The target is a threonyl/alanyl tRNA synthetase SAD domain-containing protein from Parabasalia, and the sequence used may be a single domain of it.

Target sequence: MSHKNYDPPMHTTEHILNRTMDNIFKCGRSIGTHLEKKKSKCDYPLNRDLTPEEKKLIENTVNGVLAKNLEVKAIFLPPAEAAKLVDISKLPEGATDADIRIIQIGDYDNCACIGPHVAKTGDIKGRFKITSTSLEQNGICRIRWTCK

The site consisted mostly of loops and strands. It included the target's N-terminal segment around Tyr6, the stretch from Cys111 to Pro116, a surface formed by Phe76 and Arg101, and a loop carrying Leu91, Pro92, Asp97 and Asp99. The binder was a 126-residue nanobody, numbered here sequentially and not by an antibody scheme.

Starting nanobody: QVQLVESGGGLVQAGDSLRLSCAASGRTDNIGAMAWFRQAPGKEREFVAAIILVEEKTYYADSVRGRFTISKDNAKNTVNLRMNSLKSEDTAIYYCAAIDYGYRFSFRPQDEYDYWGQGTQVTVSS

Computed backbone of the complex, before any changes:
């Protein structure tokens, strides 16, 4: 059986992109993500495409965060503590008695998430680049990107 | 598509030990966590144990803590449940389940799990 792990640099970069998109547009995190070693995509319900200026802002912001060499760590918190860091409104009823796994990227992002990450954002050897964007059906803005 | 196949069930006496295995096949590259659930006759399916595969962080239902151990075997692409000191109330169909990588808040609710096996029967006689 073949087993391939998520590419940690791309996964960590995806979290940074999500926070960046939410900061700029208040659109939340990607609702459709595909991560590959050489290219990836994320989907956001923006109901429009991005302008060239917006693409540059996103690229500069994400690369700026990567360059800060932020620590990336998994922490486990009870729901009451986790609610201070992430939106736990989607927790199923009766599922409040176990720790929530949160990936922290310095003081920039917190996300309840499963998957591998780099130890520090400076370990990511590439530069984040948006290769294309498009407005898909149903108002989804698709961002295709690399981090080479 | 991920396929999960449980094995190791059977009939045992109270106090015995038993080891269940769950083999994952198909597109397993992005499985983030695996778990065991069980369903006794006339009861709702309940959480037994889970493991987050990267950190090997484990979670147990109170009813099995200290008696059951969940672990992974990377060489065989399997997750195991070693069940010690079995009791008649452990009688159930045991199901393996798995979650893809992604945004996840909890590992106990069955609705969090993307993939399910067909189950293996464990019967503990007194």
């Amino acid at each position: 059986m073949s087993h391939k792990n998520y590419d940690p640099p791309m996964h960590t970069t995806e979290h940074i992109l999500n926070r960046t998109m939410d900061n700029i547009f208040k659109c939340g995190r990607s609702i459709g993500t595909h991560l590959e070693k050489k290219k990836s995509k994320c989907d956001y319900p923006l109901n429009r495409d991005l302008t060239p200026e917006e693409k540059k802002l996103i690229e500069n912001t994400v690369n700026g965060v990567l360059a800060k060499n932020l620590e990336v760590k998994a922490i486990f918190l009870p729901p009451a503590e986790a609610a201070k860091l992430v939106d736990i409104s989607k927790l199923p009823e009766g599922a409040t008695d176990a720790d929530i796994r949160i990936i922290q990227i310095g003081d920039y992002d917190n996300c309840a998430c499963i998957g591998p990450h780099v130890a520090k954002t400076g370990d990511i050897k590439g530069r984040f680049k948006i290769t294309s964007t498009s407005l898909e059906q149903n108002g989804i803005c698709r961002i295709r990107w690399t981090c080479k | 598509q991920v396929q999960l196949v449980e094995s190791g069930g059977g009939l045992v006496q109270a106090g015995d030990s038993l080891r269940l295995s769950c083999a994952a096949s198909g597109r397993t590259d992005n499985i983030g966590a695996m778990a065991w659930f069980r369903q006794a006759p006339g009861k709702e399916r309940e959480f037994v144990a889970a493991i987050i595969l990267v950190e090997e962080k484990t979670y147990y239902a109170d009813s099995v803590r200290g008696r059951f151990t969940i672990s992974k075997d990377n060489a065989k692409n399997t997750v195991n449940l070693r069940m010690n000191s079995l009791k008649s109330e452990d009688t159930a169909i045991y199901y393996c389940a798995a979650i893809d990588y992604g945004y996840r808040f909890s590992f106990r609710p069955q609705d969090e799990y993307d993939y399910w096996g067909q189950g293996t029967q464990v019967t503990v006689s007194s």

Its CDR1 lay against target Tyr6, CDR2 covered target Phe76 and Arg101, and CDR3 paired backbone to backbone with target Ala112 and Ile114. All structures and binding effects described here were inferred by computation, not observed in experiments.

## Design 1: V54I

With V54I, predicted binding improved greatly. Val54, in CDR2, had no stable contact with the target, whereas isoleucine rested against target Gly115 and Pro116. One extra carbon probably gave the side chain enough reach to cover this surface while keeping its branched, nonpolar character. This design became the running best.

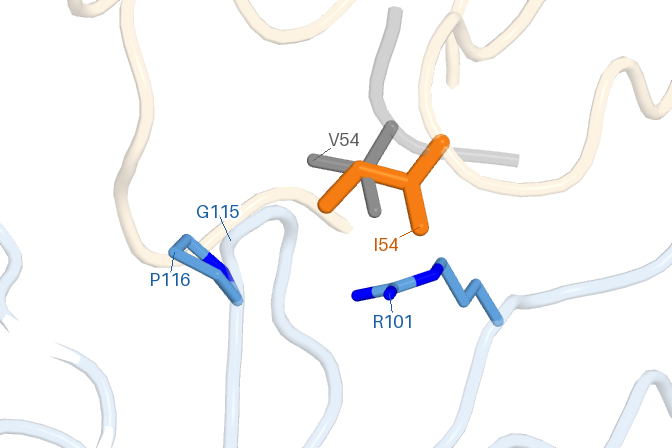
V54I, with the old side chain in gray, the new one in orange, and target Arg101, Gly115 and Pro116 in blue. These views use one predicted model apiece and draw its polar contacts as dashes; the description keeps to bonds found in a majority of the models.

## Design 2: G32A/K57Y/F105V/S106G

As a result of G32A/K57Y/F105V/S106G, predicted affinity decreased. Binder Ala32 made firmer contact with target Ile114, and Tyr57 replaced a salt bridge to target Asp99 with a hydrogen bond. In CDR3, Val105 met target Ile88 and Leu91, where phenylalanine had met Ala112, and position 106 remained peripheral. Glycine may have loosened the loop, but no mutation could be singled out, and none was kept.

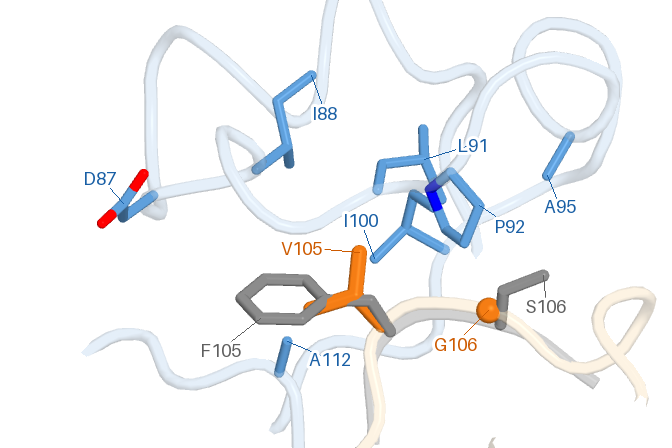
F105V and S106G near target Ile88, Leu91, Pro92 and Ala112.

## Design 3: Y59F/Y103W

Grafting Y59F/Y103W onto the running best loosened its modelled grip on the target. Lacking a hydroxyl, binder Phe59 could not hydrogen-bond to the backbone of target Asp99. Binder Tyr103 had hydrogen-bonded to target Glu14 and Asn18, while tryptophan only grazed the surface. Both positions gave up polar partners without finding new ones, a plausible cost, and the pair was dropped.

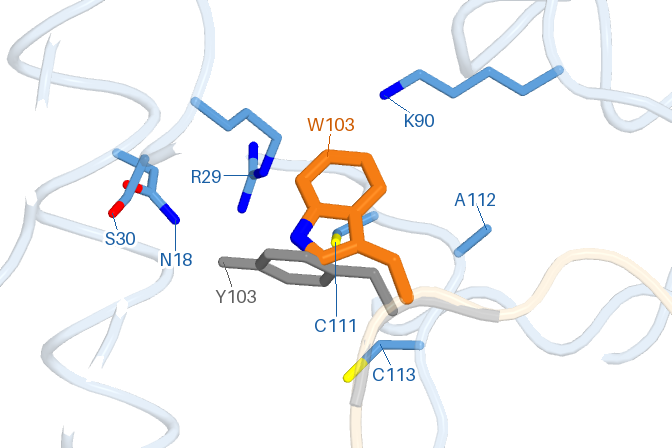
Y103W near target Asn18, Lys90, Cys111 and Ala112.

## Design 4: Y59S/G102R/F105D/F107Y

With Y59S/G102R/F105D/F107Y, predicted binding weakened sharply. The nanobody shifted on the target. Binder Ser59 lost the bond to the backbone of target Asp99, and Arg102 lay against target His3 and Tyr6, giving up glycine's backbone bond to Ile114. Binder Asp105 made new backbone bonds but brought its negative charge close to target Glu14, while Tyr107 kept the contact with target Ile114. Repulsion and altered backbone pairing may both have contributed. The design was discarded.

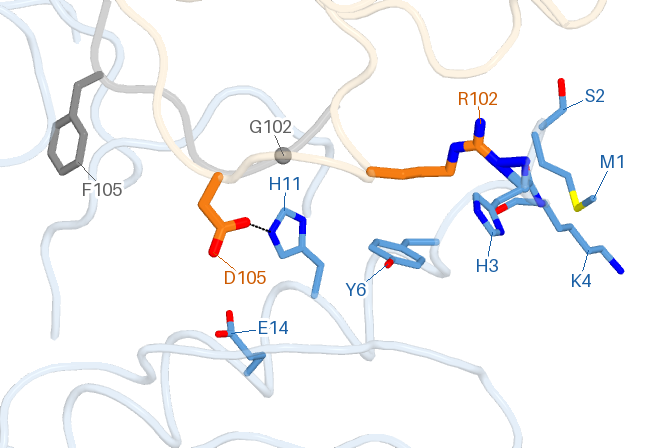
F105D and G102R, with the old binder laid onto the new pose, near target His3, Tyr6 and Glu14.

## Design 5: K57Y/Y103E

As a result of K57Y/Y103E, computed affinity increased. Binder Tyr57 stayed against target Phe76 and Asp99, exchanging lysine's salt bridge for a hydrogen bond. Tyrosine can suit such a mixed patch, offering a ring to the aromatic neighbour and a hydroxyl to the acid. Binder Glu103 surrendered the hydrogen bonds to target Glu14 and Asn18 but, unlike tryptophan, gained a salt bridge with target Lys90. Either mutation could have driven the gain, and both were carried forward.

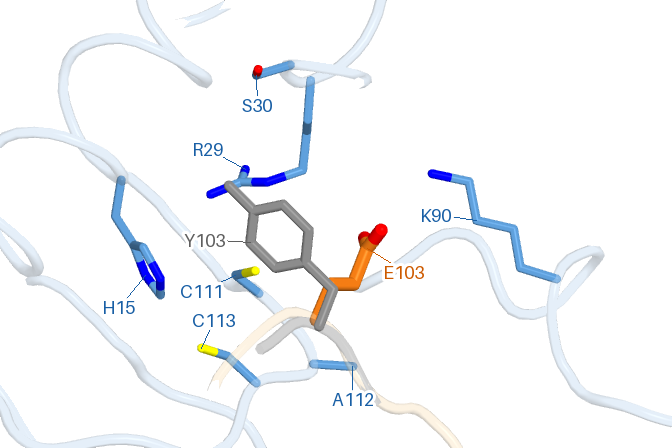
Y103E near target Arg29, Lys90, Cys111 and Cys113.

## Design 6: I31T/D100E/F105V/R108K

Grafting I31T/D100E/F105V/R108K onto the running best improved its predicted grip. Binder positions 31 and 100 had little or no target contact before or after, and Lys108 preserved the salt bridge with target Asp97. Binder Phe105 had touched target Ile88, Lys90 and Ala112, whereas the smaller valine leaned on Leu91.

Nearby, binder Glu103 now formed a salt bridge with target Arg29 and touched Cys111, although it also approached the like-charged Glu14. Less bulk at position 105 may have let the loop resettle, but this was not tested separately. All four mutations were kept.

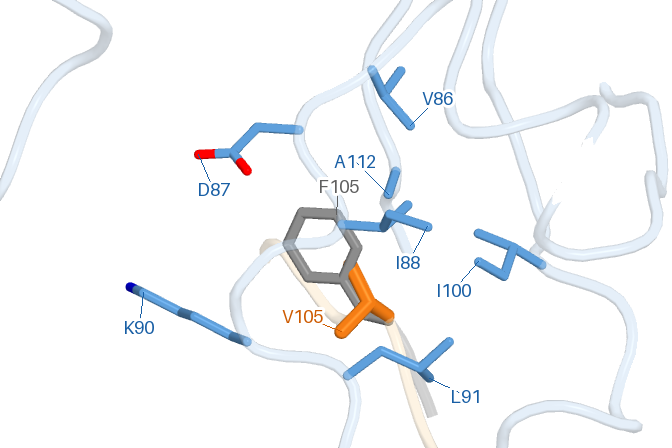
F105V near target Ile88, Lys90, Leu91 and Ala112.

## Design 7: R27E/I54L/R104A/P109R

With R27E/I54L/R104A/P109R, modelled binding weakened greatly. Binder Glu27 lost arginine's hydrogen bond to target His3. In CDR3, Ala104 lost the backbone bond to target Ala112 and most of the contact with Ile114, and the bridge from binder Glu103 to target Arg29 disappeared. Binder Leu54 and Arg109 retained their predecessors' partners, so suspicion fell mainly on positions 27 and 104. The running best was unchanged.

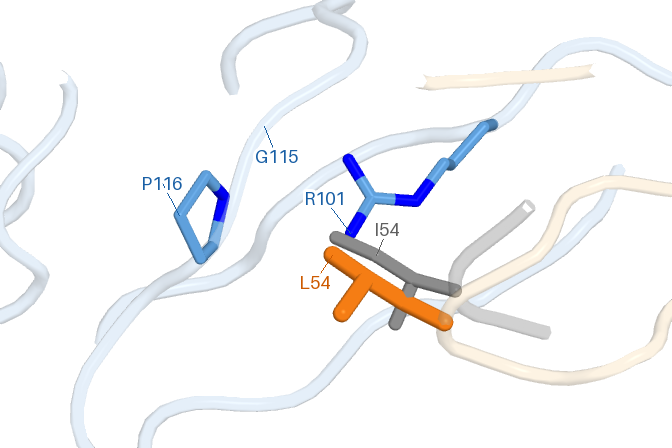
I54L near target Arg101, Gly115 and Pro116.

## Design 8: N30D/E103W/V105D/K108R

As a result of N30D/E103W/V105D/K108R, predicted affinity fell steeply. In a shifted pose, binder Asp30 left target Lys4 and Tyr6 for His3 and Asn5. In CDR3, Trp103 lost the salt bridge to target Arg29, and Asp105 traded nonpolar contact with target Leu91 for a backbone bond to Cys113. Binder Arg108 bonded to the backbone of target Thr96 and Ala98 instead of pairing with Asp97. The new contacts apparently did not repay the losses, and the design was set aside.

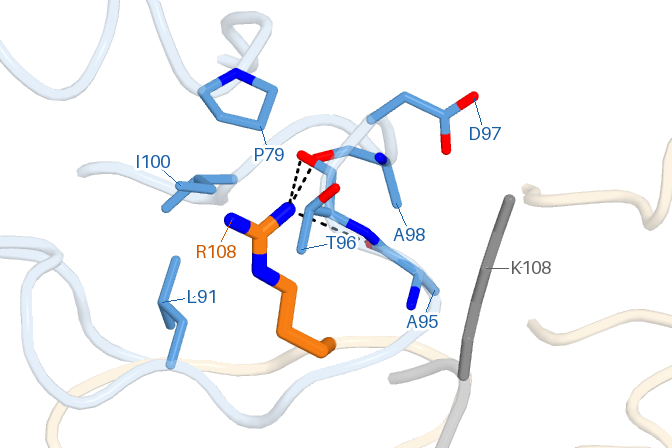
K108R, with the old binder laid onto the new pose, near target Leu91, Thr96, Asp97 and Ala98.

## Design 9: R27Q/I52Q/Y57M/K108Y

Grafting R27Q/I52Q/Y57M/K108Y onto the running best loosened its predicted grip. Binder Gln27 let go of target His3, and Gln52 merely skimmed the target, where isoleucine had nestled among Phe76, Arg101 and Ile114. Binder Met57 kept target Phe76 but lost Asp99, while Tyr108 exchanged the salt bridge to target Asp97 for nonpolar contacts. A new bridge from binder Glu100 to target Lys4 seemingly could not compensate, and nothing was retained.

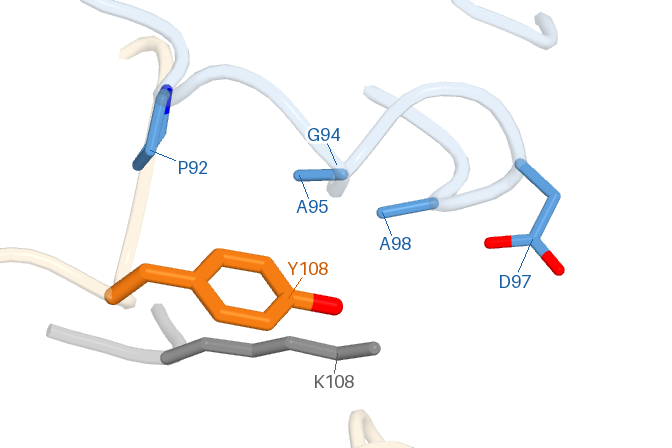
K108Y near target Pro92, Ala95, Asp97 and Ala98.

## Design 10: D111E

With D111E, predicted binding held about steady. Neither acid at this CDR3 position made lasting contact with the target, so a longer side chain of the same charge probably mattered little. The running best kept Asp111.

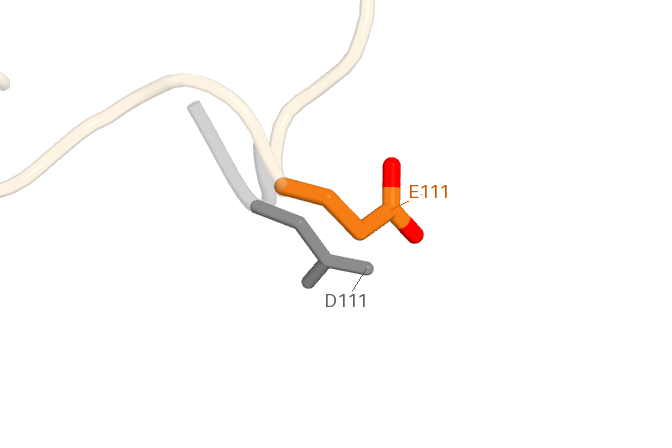
D111E, with no target residue close enough to be drawn.

## Design 11: P109V

As a result of P109V, computed affinity decreased. Proline and valine both lay against target Pro92, so the local contacts did not explain the result. Elsewhere, binder Asp29 lost a hydrogen bond to target His3. Proline stayed in the running best.

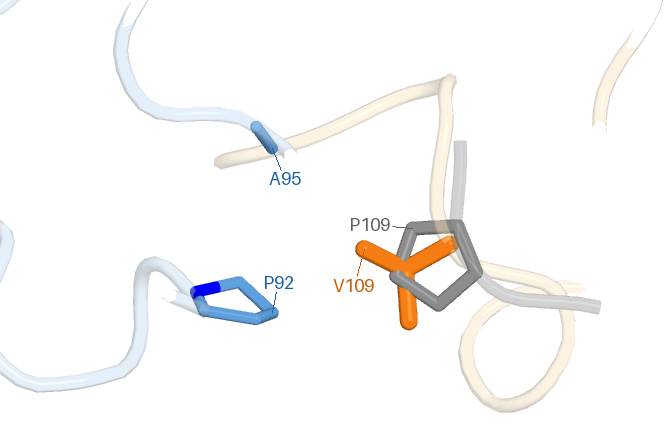
P109V near target Pro92 and Ala95.

## Design 12: N30P/S106K

Grafting N30P/S106K onto the running best greatly loosened its modelled grip. Binder Asn30 had hydrogen-bonded to the backbone of target Lys4 and rested on Tyr6. Proline, which cannot donate a hydrogen bond, did neither, and binder Arg27 and Asp29 also lost target His3. This release of CDR1 probably outweighed the closer contact of binder Lys106 with target Leu91. Both mutations were dropped.

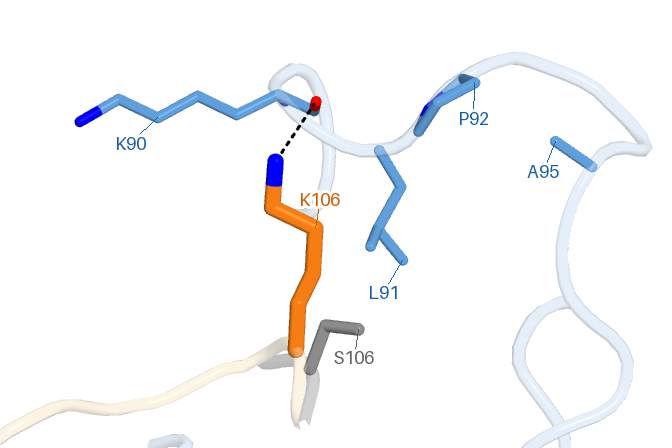
S106K near target Lys90, Leu91, Pro92 and Ala95.

## Design 13: N30Q/Y59R

With N30Q/Y59R, predicted binding became much weaker. Binder Gln30 still touched target Tyr6, but its longer amide missed the backbone of Lys4. Binder Arg59 formed a salt bridge with target Asp99 in place of tyrosine's bond to that residue's backbone. Binder Ile52 and Phe107 also came away from target Ile114. Precise geometry seemed to count for more than an added charge pair, and the design was not kept.

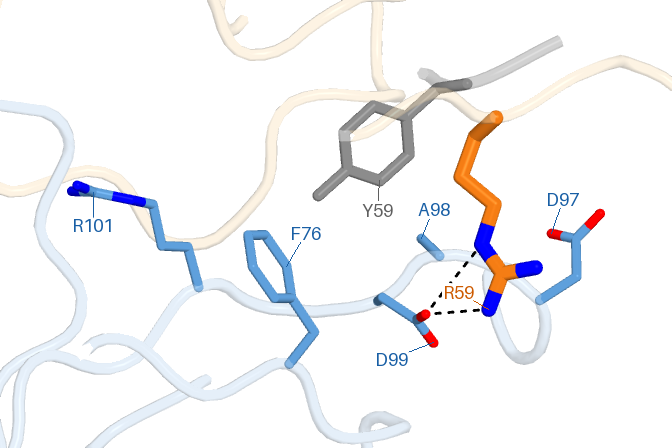
Y59R near target Phe76, Ala98 and Asp99.

## Design 14: N30H/I52F/E55W/E103Y

As a result of N30H/I52F/E55W/E103Y, expected affinity decreased greatly. The variant could not be placed reliably on the target, so its contacts were unknown. Larger rings had replaced four interface residues, including binder Glu55 and Glu103, the salt-bridge partners of target Arg101 and Arg29. Crowding and lost charge pairing were possible causes. The running best stood.

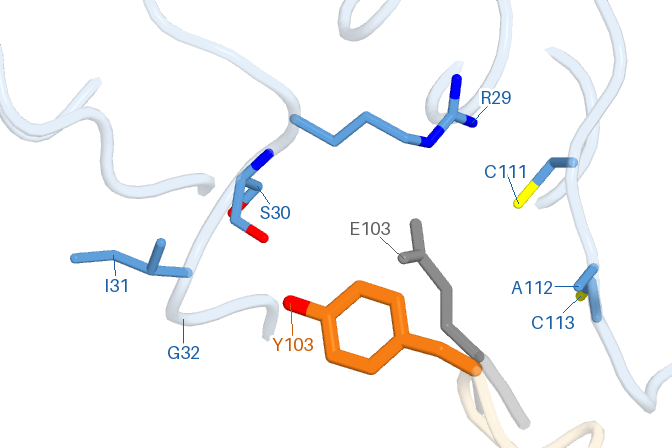
E103Y, with the variant laid onto the earlier design's pose, near target Arg29, Cys111 and Cys113.

## Design 15: Y59V

Grafting Y59V onto the running best loosened its predicted grip. Binder Tyr59 had lain along target Ala98 and Asp99 and hydrogen-bonded to the latter's backbone. Valine only brushed Ala98, and binder Ile52 lost contact with target Ile114. This isolated mutation suggested that tyrosine's reach and hydroxyl were useful here, and tyrosine was retained.

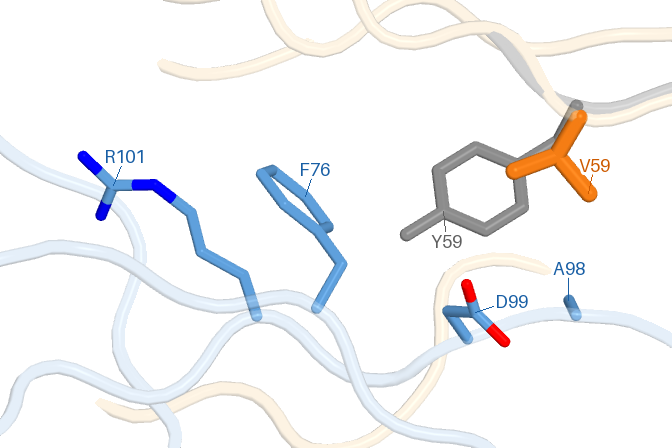
Y59V near target Phe76, Ala98, Asp99 and Arg101.

## Design 16: I99M/F107M/P109V/D111E

With I99M/F107M/P109V/D111E, predicted binding improved. Binder Met99 came just within reach of target Ile114, and Met107 took over phenylalanine's contact with that residue. Binder Val109 stayed on target Pro92, while the binder's Glu111 made no stable contact and its Val105 gained target Ile88 and Ile100.

On their own, P109V had been unfavorable and D111E neutral. The gain therefore probably involved one or both flexible methionines, perhaps by letting CDR3 settle more closely. All four mutations were kept.

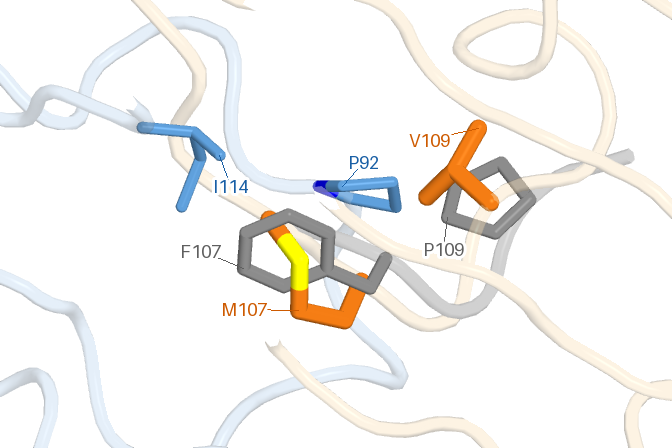
P109V and F107M near target Pro92 and Ile114.

## What the predictions favored

Design 16 was the overall best, with far better predicted binding than the starting nanobody. It carried I31T/V54I/K57Y/I99M/D100E/Y103E/F105V/F107M/R108K/P109V/D111E.

Final nanobody: QVQLVESGGGLVQAGDSLRLSCAASGRTDNTGAMAWFRQAPGKEREFVAAIILIEEYTYYADSVRGRFTISKDNAKNTVNLRMNSLKSEDTAIYYCAAMEYGERVSMKVQEEYDYWGQGTQVTVSS

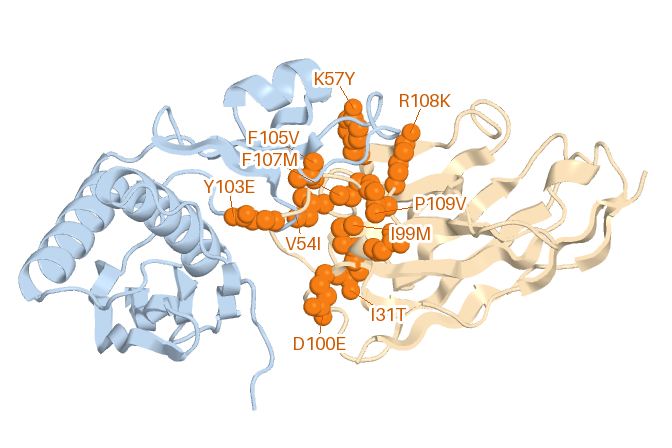
The whole final complex, with the target in pale blue, the binder in pale orange, and side chains that differ from the start as orange spheres.

The predictions favored a binder that surrounded target Ala112 to Pro116. Binder Gly102 and Arg104 supplied backbone hydrogen bonds there, while Ile52, Ile54, Tyr101 and Met107 supplied nonpolar surface. The clearest evidence from single mutations at the interface included isoleucine at 54 and tyrosine at 59, the latter reaching the backbone of target Asp99.

Other preferences rested on grouped mutations and were less certain. In the binder, they were asparagine at 30 for the target's N-terminal backbone, tyrosine at 57 for target Phe76 and Asp99, and a compact nonpolar residue at 105 for target Ile88, Leu91 and Ile100. The best model also matched charges, pairing binder Glu55, Glu103 and Lys108 with target Arg101, Arg29 and Asp97, respectively.

The predictions disfavored designs that replaced binder Asn30 or Tyr59, placed aspartate at 105 or tryptophan at 103, or disturbed the backbone pairing of CDR3 with the target.